# Antibody Fv substitutions against a hotdog fold thioesterase

Target, a hotdog fold thioesterase from Alphaproteobacteria: MSRIADGRFPQPPMAGMLGFHLVEVGYGTALFEGVAGPAHLNALGGVHGGFALALVDSACGCAGHSTLAAGEAYTTVETKANLTRPIPTDGTPVQCTGTVVTRGRKLIVVEAKLTLPDGKVAAVGTSTLIVL

Starting Fv, each chain numbered sequentially: VH: QVQLTESGPGLVAPSQSLSITCTVSGFSPTFFQDHWVRQPPGKGLEWLVVISGAGKQIYNSALKSRLSISKDNSKSQVFLKMNSLQTDDTAMYYCARRYLAMYWGQGTTLTVSS VL: DIELTQSPATLSVTPGDSVSLSCRASQSIHNYLHWYQQKSHESPRLLIKYAEYLNSGIPSRFSGSGSGTDFTLSINSVETEDFGMYFCQQRYSLPDTFGGGTKLEIK

The predicted pose of the binder on its target:
Amino acid sequence: MSRIADGRFPQPPMAGMLGFHLVEVGYGTALFEGVAGPAHLNALGGVHGGFALALVDSACGCAGHSTLAAGEAYTTVETKANLTRPIPTDGTPVQCTGTVVTRGRKLIVVEAKLTLPDGKVAAVGTSTLIVL
Amino acid sequence: QVQLTESGPGLVAPSQSLSITCTVSGFSPTFFQDHWVRQPPGKGLEWLVVISGAGKQIYNSALKSRLSISKDNSKSQVFLKMNSLQTDDTAMYYCARRYLAMYWGQGTTLTVSS
Amino acid sequence: DIELTQSPATLSVTPGDSVSLSCRASQSIHNYLHWYQQKSHESPRLLIKYAEYLNSGIPSRFSGSGSGTDFTLSINSVETEDFGMYFCQQRYSLPDTFGGGTKLEIK
């Protein structure tokens, strides 16, 4: 698999399908970038909330994963997002950063922000991960 | 309005060192990547180095032994240093900041000549 | 690093001609490919983002297509202001690498 140390990142397999990709990973941080298109619309013509929630979940999971020691595994217990602004569908990208807040022995608490090009927040979220 | 401005020496003799400062204004996001890119006369763009949002430095492997990058967040400045200059280091030097878009400076010309 | 190969290196055309410029990636970059125009003594100007989305303020005679490894920039009816250099950039994986460029020049 690719290694974080040489600046290359393994893409989560689902990310390309969902319209976003992993840009960078640091210790306890992760950055995803995505663009919503016609395939992301709900029946009312807005971007489906699942796009934002998947970004939050992915950013939080990857950020938490980056703090694991060799041989440790994790699973997500909860991911939550509050959608605060519409996401564009005109090719305007969004950025989602995940940052570990607490890295305990068994629990990892992670927060995420989804931001627009002007820096305004379109979603905020949290995730709780369990070390296995 | 985001502005990036490069400031450098203009003319330098071979074997000397280059120091260029990029000053950024009008930028509010807090997680972004800073790049240095050069363009020799009549040629394409050559990336040199990036500081990632997490603070990791990634250098062009062909130039790594001669390059360093640093920054001062309190002054919104990014610094490029390049040692052992030769005439083929003559180029336009750009700083660029990535936050979804790529925000480019105007560039500063470096001429390496005796 | 992901290499981008642009072809042709030079296109000589008359205003009014339509042209296509190619960019090929050394591995799949999905749609994370952007196109820039650069005129003499200026910094690069973004034309197309994410392979196909026209950047704000760019004339509709510019369009982009492709995904994966093969990408095309098209200019319908070239105008005199369009002559200059064109670069592709991948933003799939750091570092954000560039193609070698295509020079569009008057015949």

All structures and binding changes described here are computational predictions, not experimental observations.

## CDR-H2 and its neighbors

The first candidate is H:p.Ser52Arg + L:p.Tyr32Pro (H: and L: mark the binder's heavy and light chains; unprefixed residues are the target's). H:Ser52 hydrogen-bonds to Glu24, and L:Tyr32 rests against His21. In a word, the predicted effect is neutral, and the starting Fv remains the working design. H:Arg52 meets Glu24 without that bond, while L:Pro32 keeps His21. New packing at Gly7 and Gly16 may offset hydrogen bonds lost elsewhere.

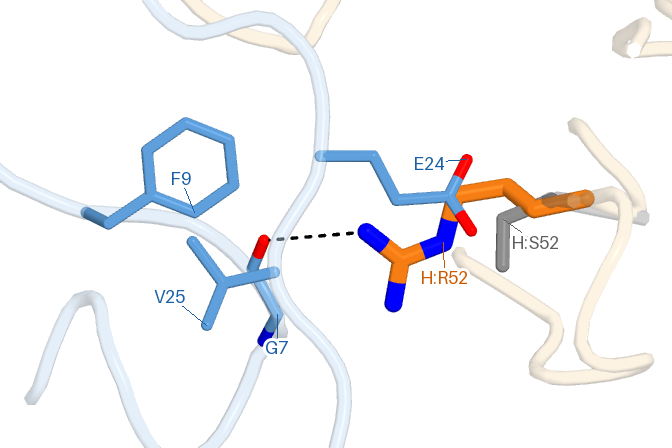
H:p.Ser52Arg near Gly7, Phe9, Glu24 and Val25, with the old side chain gray, the new one orange and target residues blue. Here and below, any dashes link polar atoms that lie close in one sampled model; the description keeps to bonds found in a majority of the models.

H:p.Ile58Phe + L:p.Leu94Asn replaces an isoleucine with no consistent target contact and a leucine that grazes Val23 and Glu24. The expectation is much weaker binding, and the pair is dropped. No reliable pose emerges, so contacts cannot explain the result.

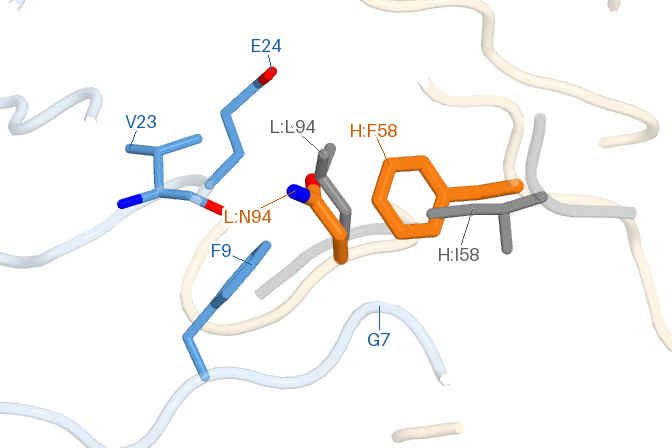
H:p.Ile58Phe + L:p.Leu94Asn overlaid on the earlier pose, near Gly7, Phe9, Val23 and Glu24.

In H:p.Gly53Ser + L:p.Tyr32Phe, the original glycine bonds to Glu24 through its backbone and the tyrosine contacts His21. The change seems to help predicted binding and becomes the working design. H:Ser53 hydrogen-bonds to Glu24, and L:Phe32 spreads across Gly19, Phe20 and His21. Serine adds a donor beside an acid, and a ring without a hydroxyl may settle more closely, but their contributions cannot be separated.

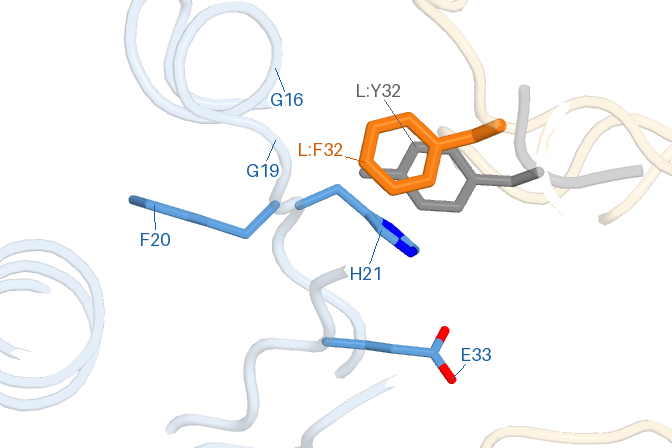
L:p.Tyr32Phe near Gly16, Gly19, Phe20, His21 and Glu33.

H:p.Gln33Ser + H:p.Tyr99Pro alters a CDR-H1 glutamine bonded to the Val23 backbone and a CDR-H3 tyrosine that brushes Gln95 and Pro117. Taken together, these appear to disfavor modelled binding and are discarded. H:Ser33 has no lasting contact, H:Pro99 only skims Glu33, and CDR-H2 loses hydrogen bonds to Glu24. Serine is probably too short to reach Val23, and proline may distort its loop.

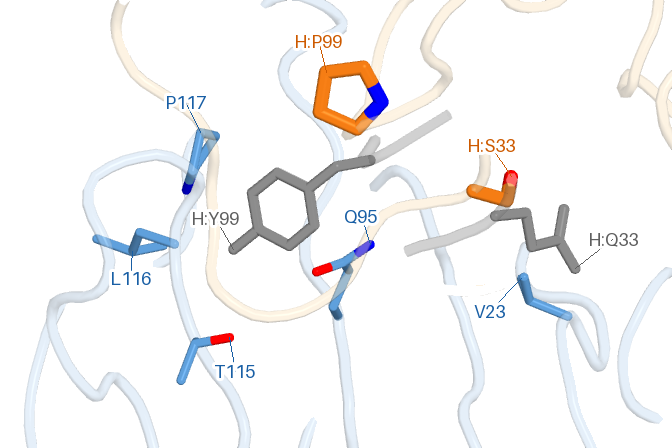
H:p.Gln33Ser + H:p.Tyr99Pro near Val23, Gln95, Thr115, Leu116 and Pro117.

## CDR-L2 and the aromatic contacts

L:p.Lys49Ser + L:p.Tyr50Leu changes a framework lysine lying against Gly91 and a CDR-L2 tyrosine covering Val35 and Pro93. The prediction, in brief, is far worse, so the working design stands. The Fv shifts: L:Ser49 grazes Val35, L:Leu50 moves to Gly19, and contacts with Arg8, including a salt bridge from L:Asp1, disappear. The larger side chains may help hold the original orientation.

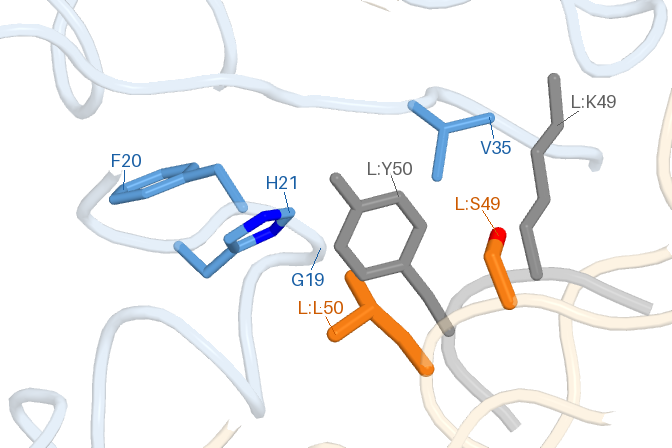
L:p.Lys49Ser + L:p.Tyr50Leu near Gly19, Phe20, His21 and Val35, with the earlier binder overlaid on the new pose.

L:p.Tyr50Met + L:p.Pro95Gln replaces the same tyrosine on Val35 and Pro93, along with a CDR-L3 proline marginally touching Arg8. Binding is expected to weaken, and neither substitution is kept. The Fv docks differently, with L:Met50 against Glu24, Val25 and Gly26 and L:Gln95 lacking a stable partner. A flexible chain may replace the flat ring poorly, although losing proline could also loosen CDR-L3.

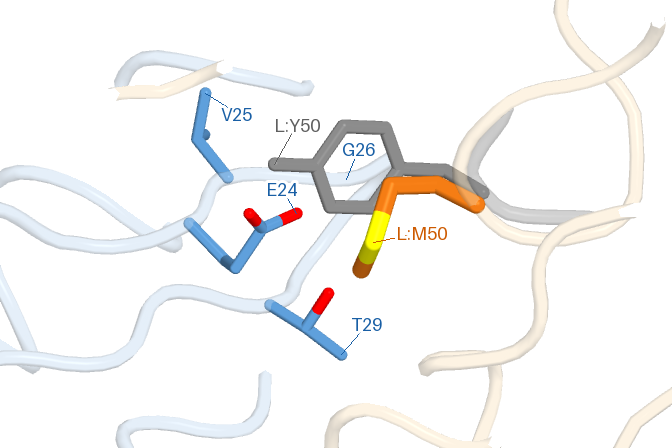
L:p.Tyr50Met near Glu24, Val25, Gly26 and Thr29, with the earlier binder overlaid on the new pose.

Next is H:p.Leu100Tyr + L:p.Phe32Leu. H:Leu100, in CDR-H3, contacts Glu33, Pro93 and Pro117 and bonds to Glu33 through its backbone; L:Phe32 covers Gly19 through His21. The change seems to hurt predicted binding badly and is set aside. In a shifted pose, H:Tyr100 retains only Pro93 and L:Leu32 only His21. The tyrosine hydroxyl may suit the largely nonpolar proline patch poorly, and leucine offers less surface than phenylalanine.

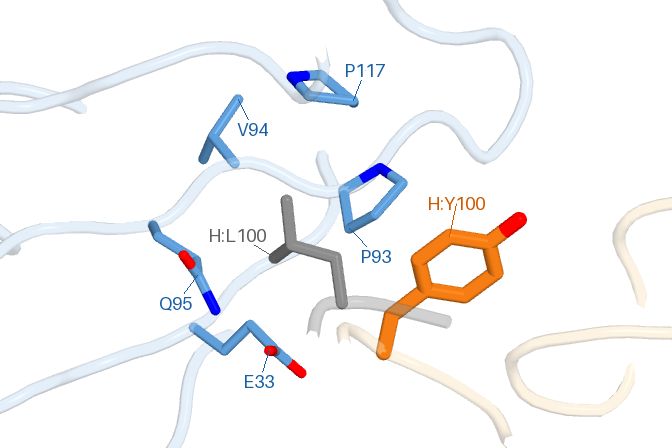
H:p.Leu100Tyr near Glu33, Pro93, Val94, Gln95 and Pro117.

L:p.Phe32Asp + L:p.Tyr50Gln exchanges the rings on Gly19 through His21 and on Val35 and Pro93. As a pair, these appear to disfavor computed binding strongly and are not retained. The model finds no dependable placement. Plausibly, polar groups cannot replace the lost packing, and aspartate brings a like charge near Glu33.

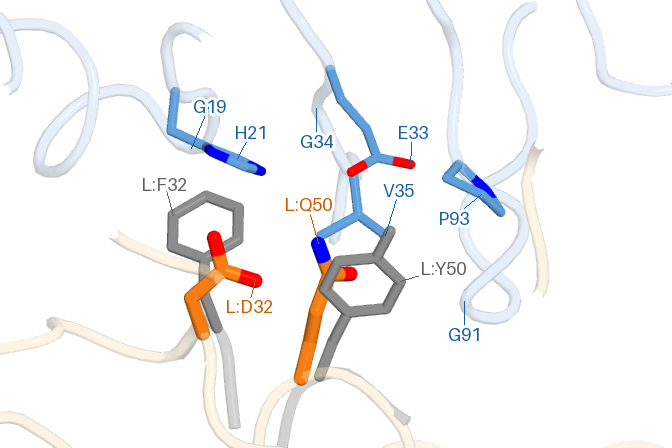
L:p.Phe32Asp + L:p.Tyr50Gln overlaid on the earlier pose, near Gly19, His21, Glu33, Val35 and Pro93.

## CDR-H2 and the third loops

In H:p.Ile58Ser + H:p.Tyr99Arg, the isoleucine now lies against Gly7 and Arg8, while the tyrosine brushes Gln95 and Pro117. The predicted verdict is neutral, leaving the working design unchanged. H:Ser58 keeps Gly7 and hydrogen-bonds to Arg8, and H:Arg99 bonds to the Pro117 backbone. These gains may be balanced by losses elsewhere, including the bond from H:Gln33 to Val23.

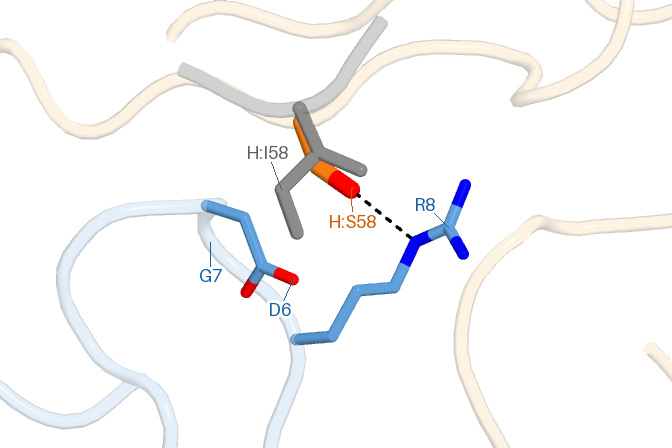
H:p.Ile58Ser near Asp6, Gly7 and Arg8.

H:p.Ser52Asn + H:p.Ile58Leu replaces a serine bonded to Glu24 and the isoleucine on Gly7 and Arg8. Binding is expected to stay about the same, and the pair is not adopted. H:Asn52 touches Glu24 without a hydrogen bond, and H:Leu58 keeps only Arg8. New bonds from H:Ser61 to Arg8 and from H:Tyr99 to the Pro117 backbone may compensate.

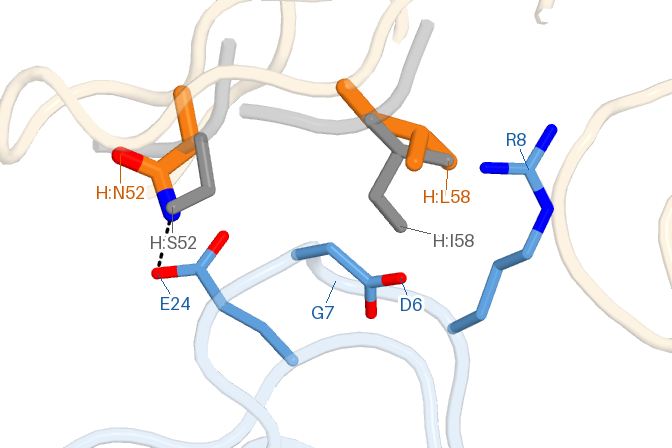
H:p.Ser52Asn + H:p.Ile58Leu near Asp6, Gly7, Arg8 and Glu24.

H:p.Tyr99Thr + L:p.Tyr92Gln changes the tyrosine skimming Gln95 and Pro117 and a CDR-L3 tyrosine that both packs against and backbone-bonds to Gln11 and His21. The change seems to hurt modelled binding severely and is dropped. H:Thr99 grazes Glu33, L:Gln92 keeps only the backbone bond to Gln11, and CDR-H2 loses bonds to Glu24. The L:Tyr92 ring may brace the interface, though H:Thr99 could share responsibility.

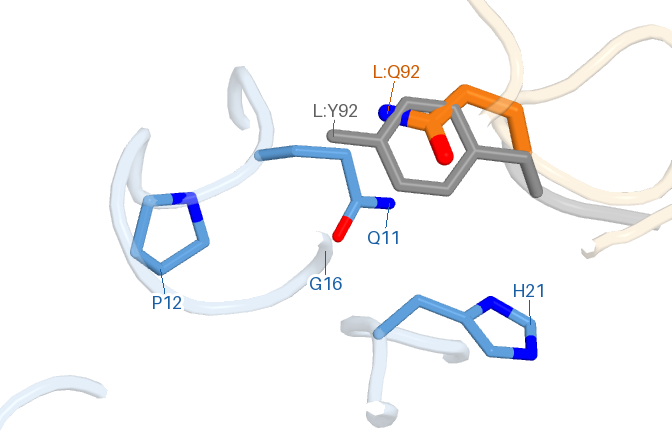
L:p.Tyr92Gln near Gln11, Pro12, Gly16 and His21.

In H:p.Ala54Asn + L:p.Asn31Ile, the alanine bonds to Glu24 through its backbone and the CDR-L1 asparagine lightly touches Val35. Taken together, the substitutions appear to favor predicted binding and enter the working design. H:Asn54 keeps its backbone bond, packs against Glu24 and adds a bond to the Val25 backbone, while L:Ile31 still only brushes Val35. An amide suits exposed strand backbone, and isoleucine matches valine's nonpolar character, so either may contribute.

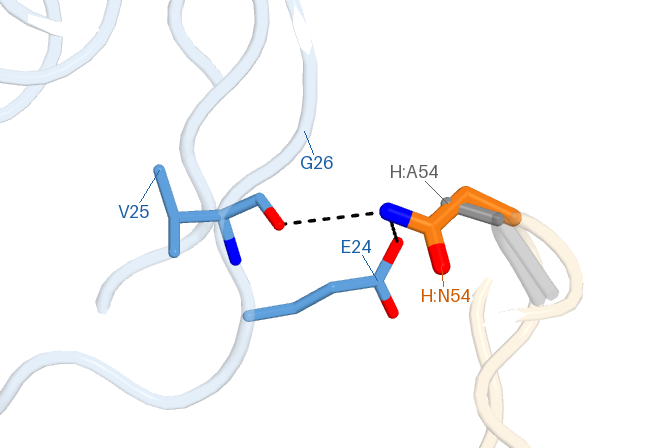
H:p.Ala54Asn near Glu24, Val25 and Gly26.

## CDR-H3 and the light-chain edge

H:p.Arg98Phe + H:p.Leu100Phe alters two CDR-H3 residues. The arginine salt-bridges to Glu33, hydrogen-bonds to His21 and contacts Val23; the leucine lies against Glu33, Pro93 and Pro117. In a word, the prediction is better, and both are carried forward. H:Phe98 only grazes Val23, Glu33 and Gln95, but H:Phe100 covers Pro93, Val94, Gln95, Leu116 and Pro117. This broad packing may outweigh the lost salt bridge and the lost bonds from H:Ser53 to Glu24 and H:Asn54 to Val25.

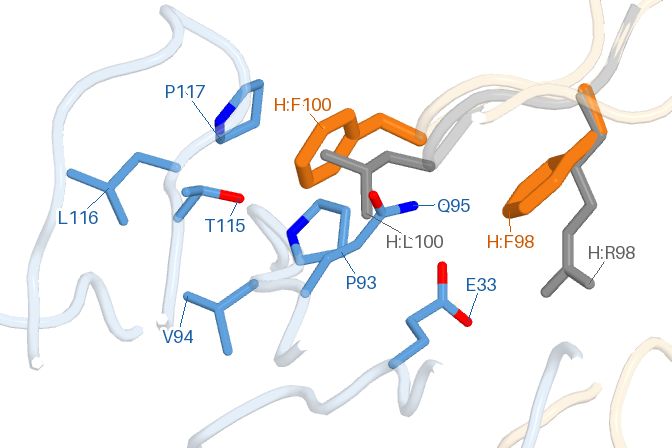
H:p.Arg98Phe + H:p.Leu100Phe near Glu33, Pro93, Val94, Gln95, Leu116 and Pro117.

L:p.His30Tyr + L:p.Tyr53Phe replaces a CDR-L1 histidine that contacts Gly16 and Met17, bonding to the Gly16 backbone, and a CDR-L2 tyrosine on Asp90 and Gly91. Binding is expected to remain essentially unchanged, and the working design stays. Both new rings preserve the packing, suggesting that the lost histidine bond and tyrosine hydroxyl matter little.

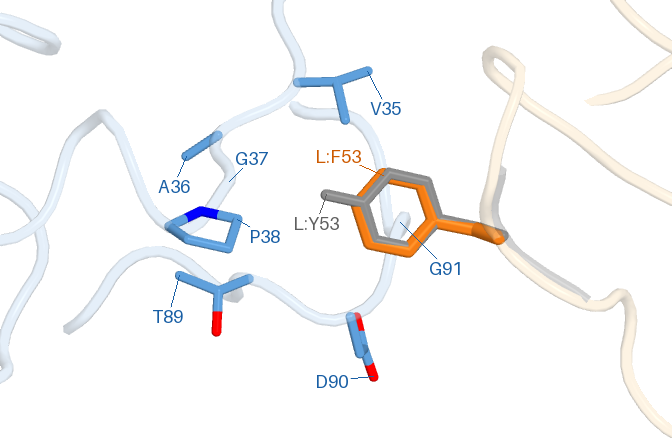
L:p.Tyr53Phe near Val35, Pro38, Thr89, Asp90 and Gly91.

H:p.Phe100Thr + L:p.Lys49Thr exchanges the ring spanning Pro93 through Gln95, Leu116 and Pro117, and the lysine against Gly91. The change seems to hurt predicted binding greatly and is discarded. No trustworthy pose is obtained; threonine is probably too small to supply either residue's packing.

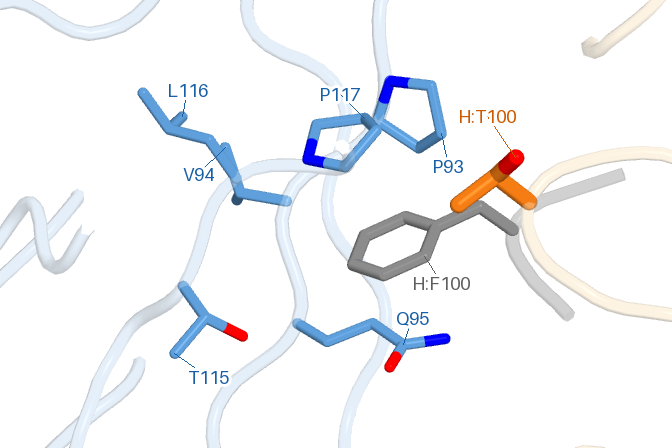
H:p.Phe100Thr overlaid on the earlier pose, near Pro93, Val94, Gln95, Leu116 and Pro117.

## The interface as a whole

The best design carries H:p.Gly53Ser + H:p.Ala54Asn + H:p.Arg98Phe + H:p.Leu100Phe + L:p.Asn31Ile + L:p.Tyr32Phe. It is predicted to bind far better than the starting Fv, with a confidently modelled interface.

Final Fv: VH: QVQLTESGPGLVAPSQSLSITCTVSGFSPTFFQDHWVRQPPGKGLEWLVVISSNGKQIYNSALKSRLSISKDNSKSQVFLKMNSLQTDDTAMYYCARFYFAMYWGQGTTLTVSS VL: DIELTQSPATLSVTPGDSVSLSCRASQSIHIFLHWYQQKSHESPRLLIKYAEYLNSGIPSRFSGSGSGTDFTLSINSVETEDFGMYFCQQRYSLPDTFGGGTKLEIK

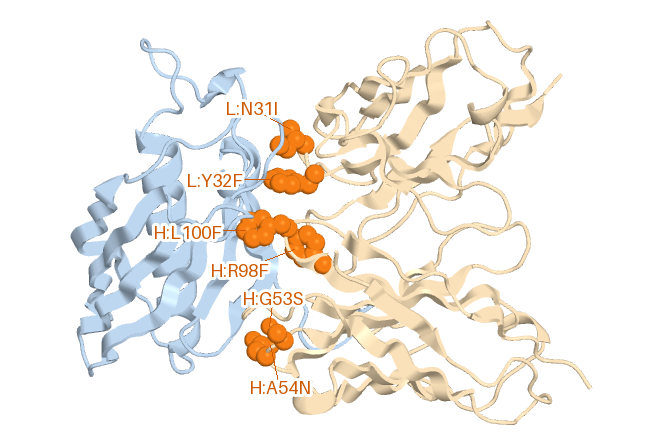
The final complex, with the target pale blue, the binder pale orange and side chains that differ from the start as orange spheres.

Because substitutions come in pairs, preferences at single positions remain inferences. The predictions favor aromatic packing at four sites: H:Phe100 on the Pro93 and Pro117 patch, L:Phe32 over Gly19 through His21, L:Tyr50 on Glu33, Val35 and Pro93, and L:Tyr92 against Gln11 and His21. They also favor compact polar residues along the strand from Val23 to Val25, where H:Ser52 and H:Asn54 bond to Glu24 and H:Gln33 reaches the Val23 backbone. Serine or leucine at H:58, tyrosine at L:30 and phenylalanine at L:53 appear tolerated, and the salt bridge from H:Arg98 appears dispensable.

The predictions argue against removing the ring at L:50 or L:92, shortening H:Gln33 or L:Lys49, and placing tyrosine or threonine at H:100. Leucine or aspartate at L:32, proline or threonine at H:99, and H:Phe58 together with L:Asn94 are likewise best avoided.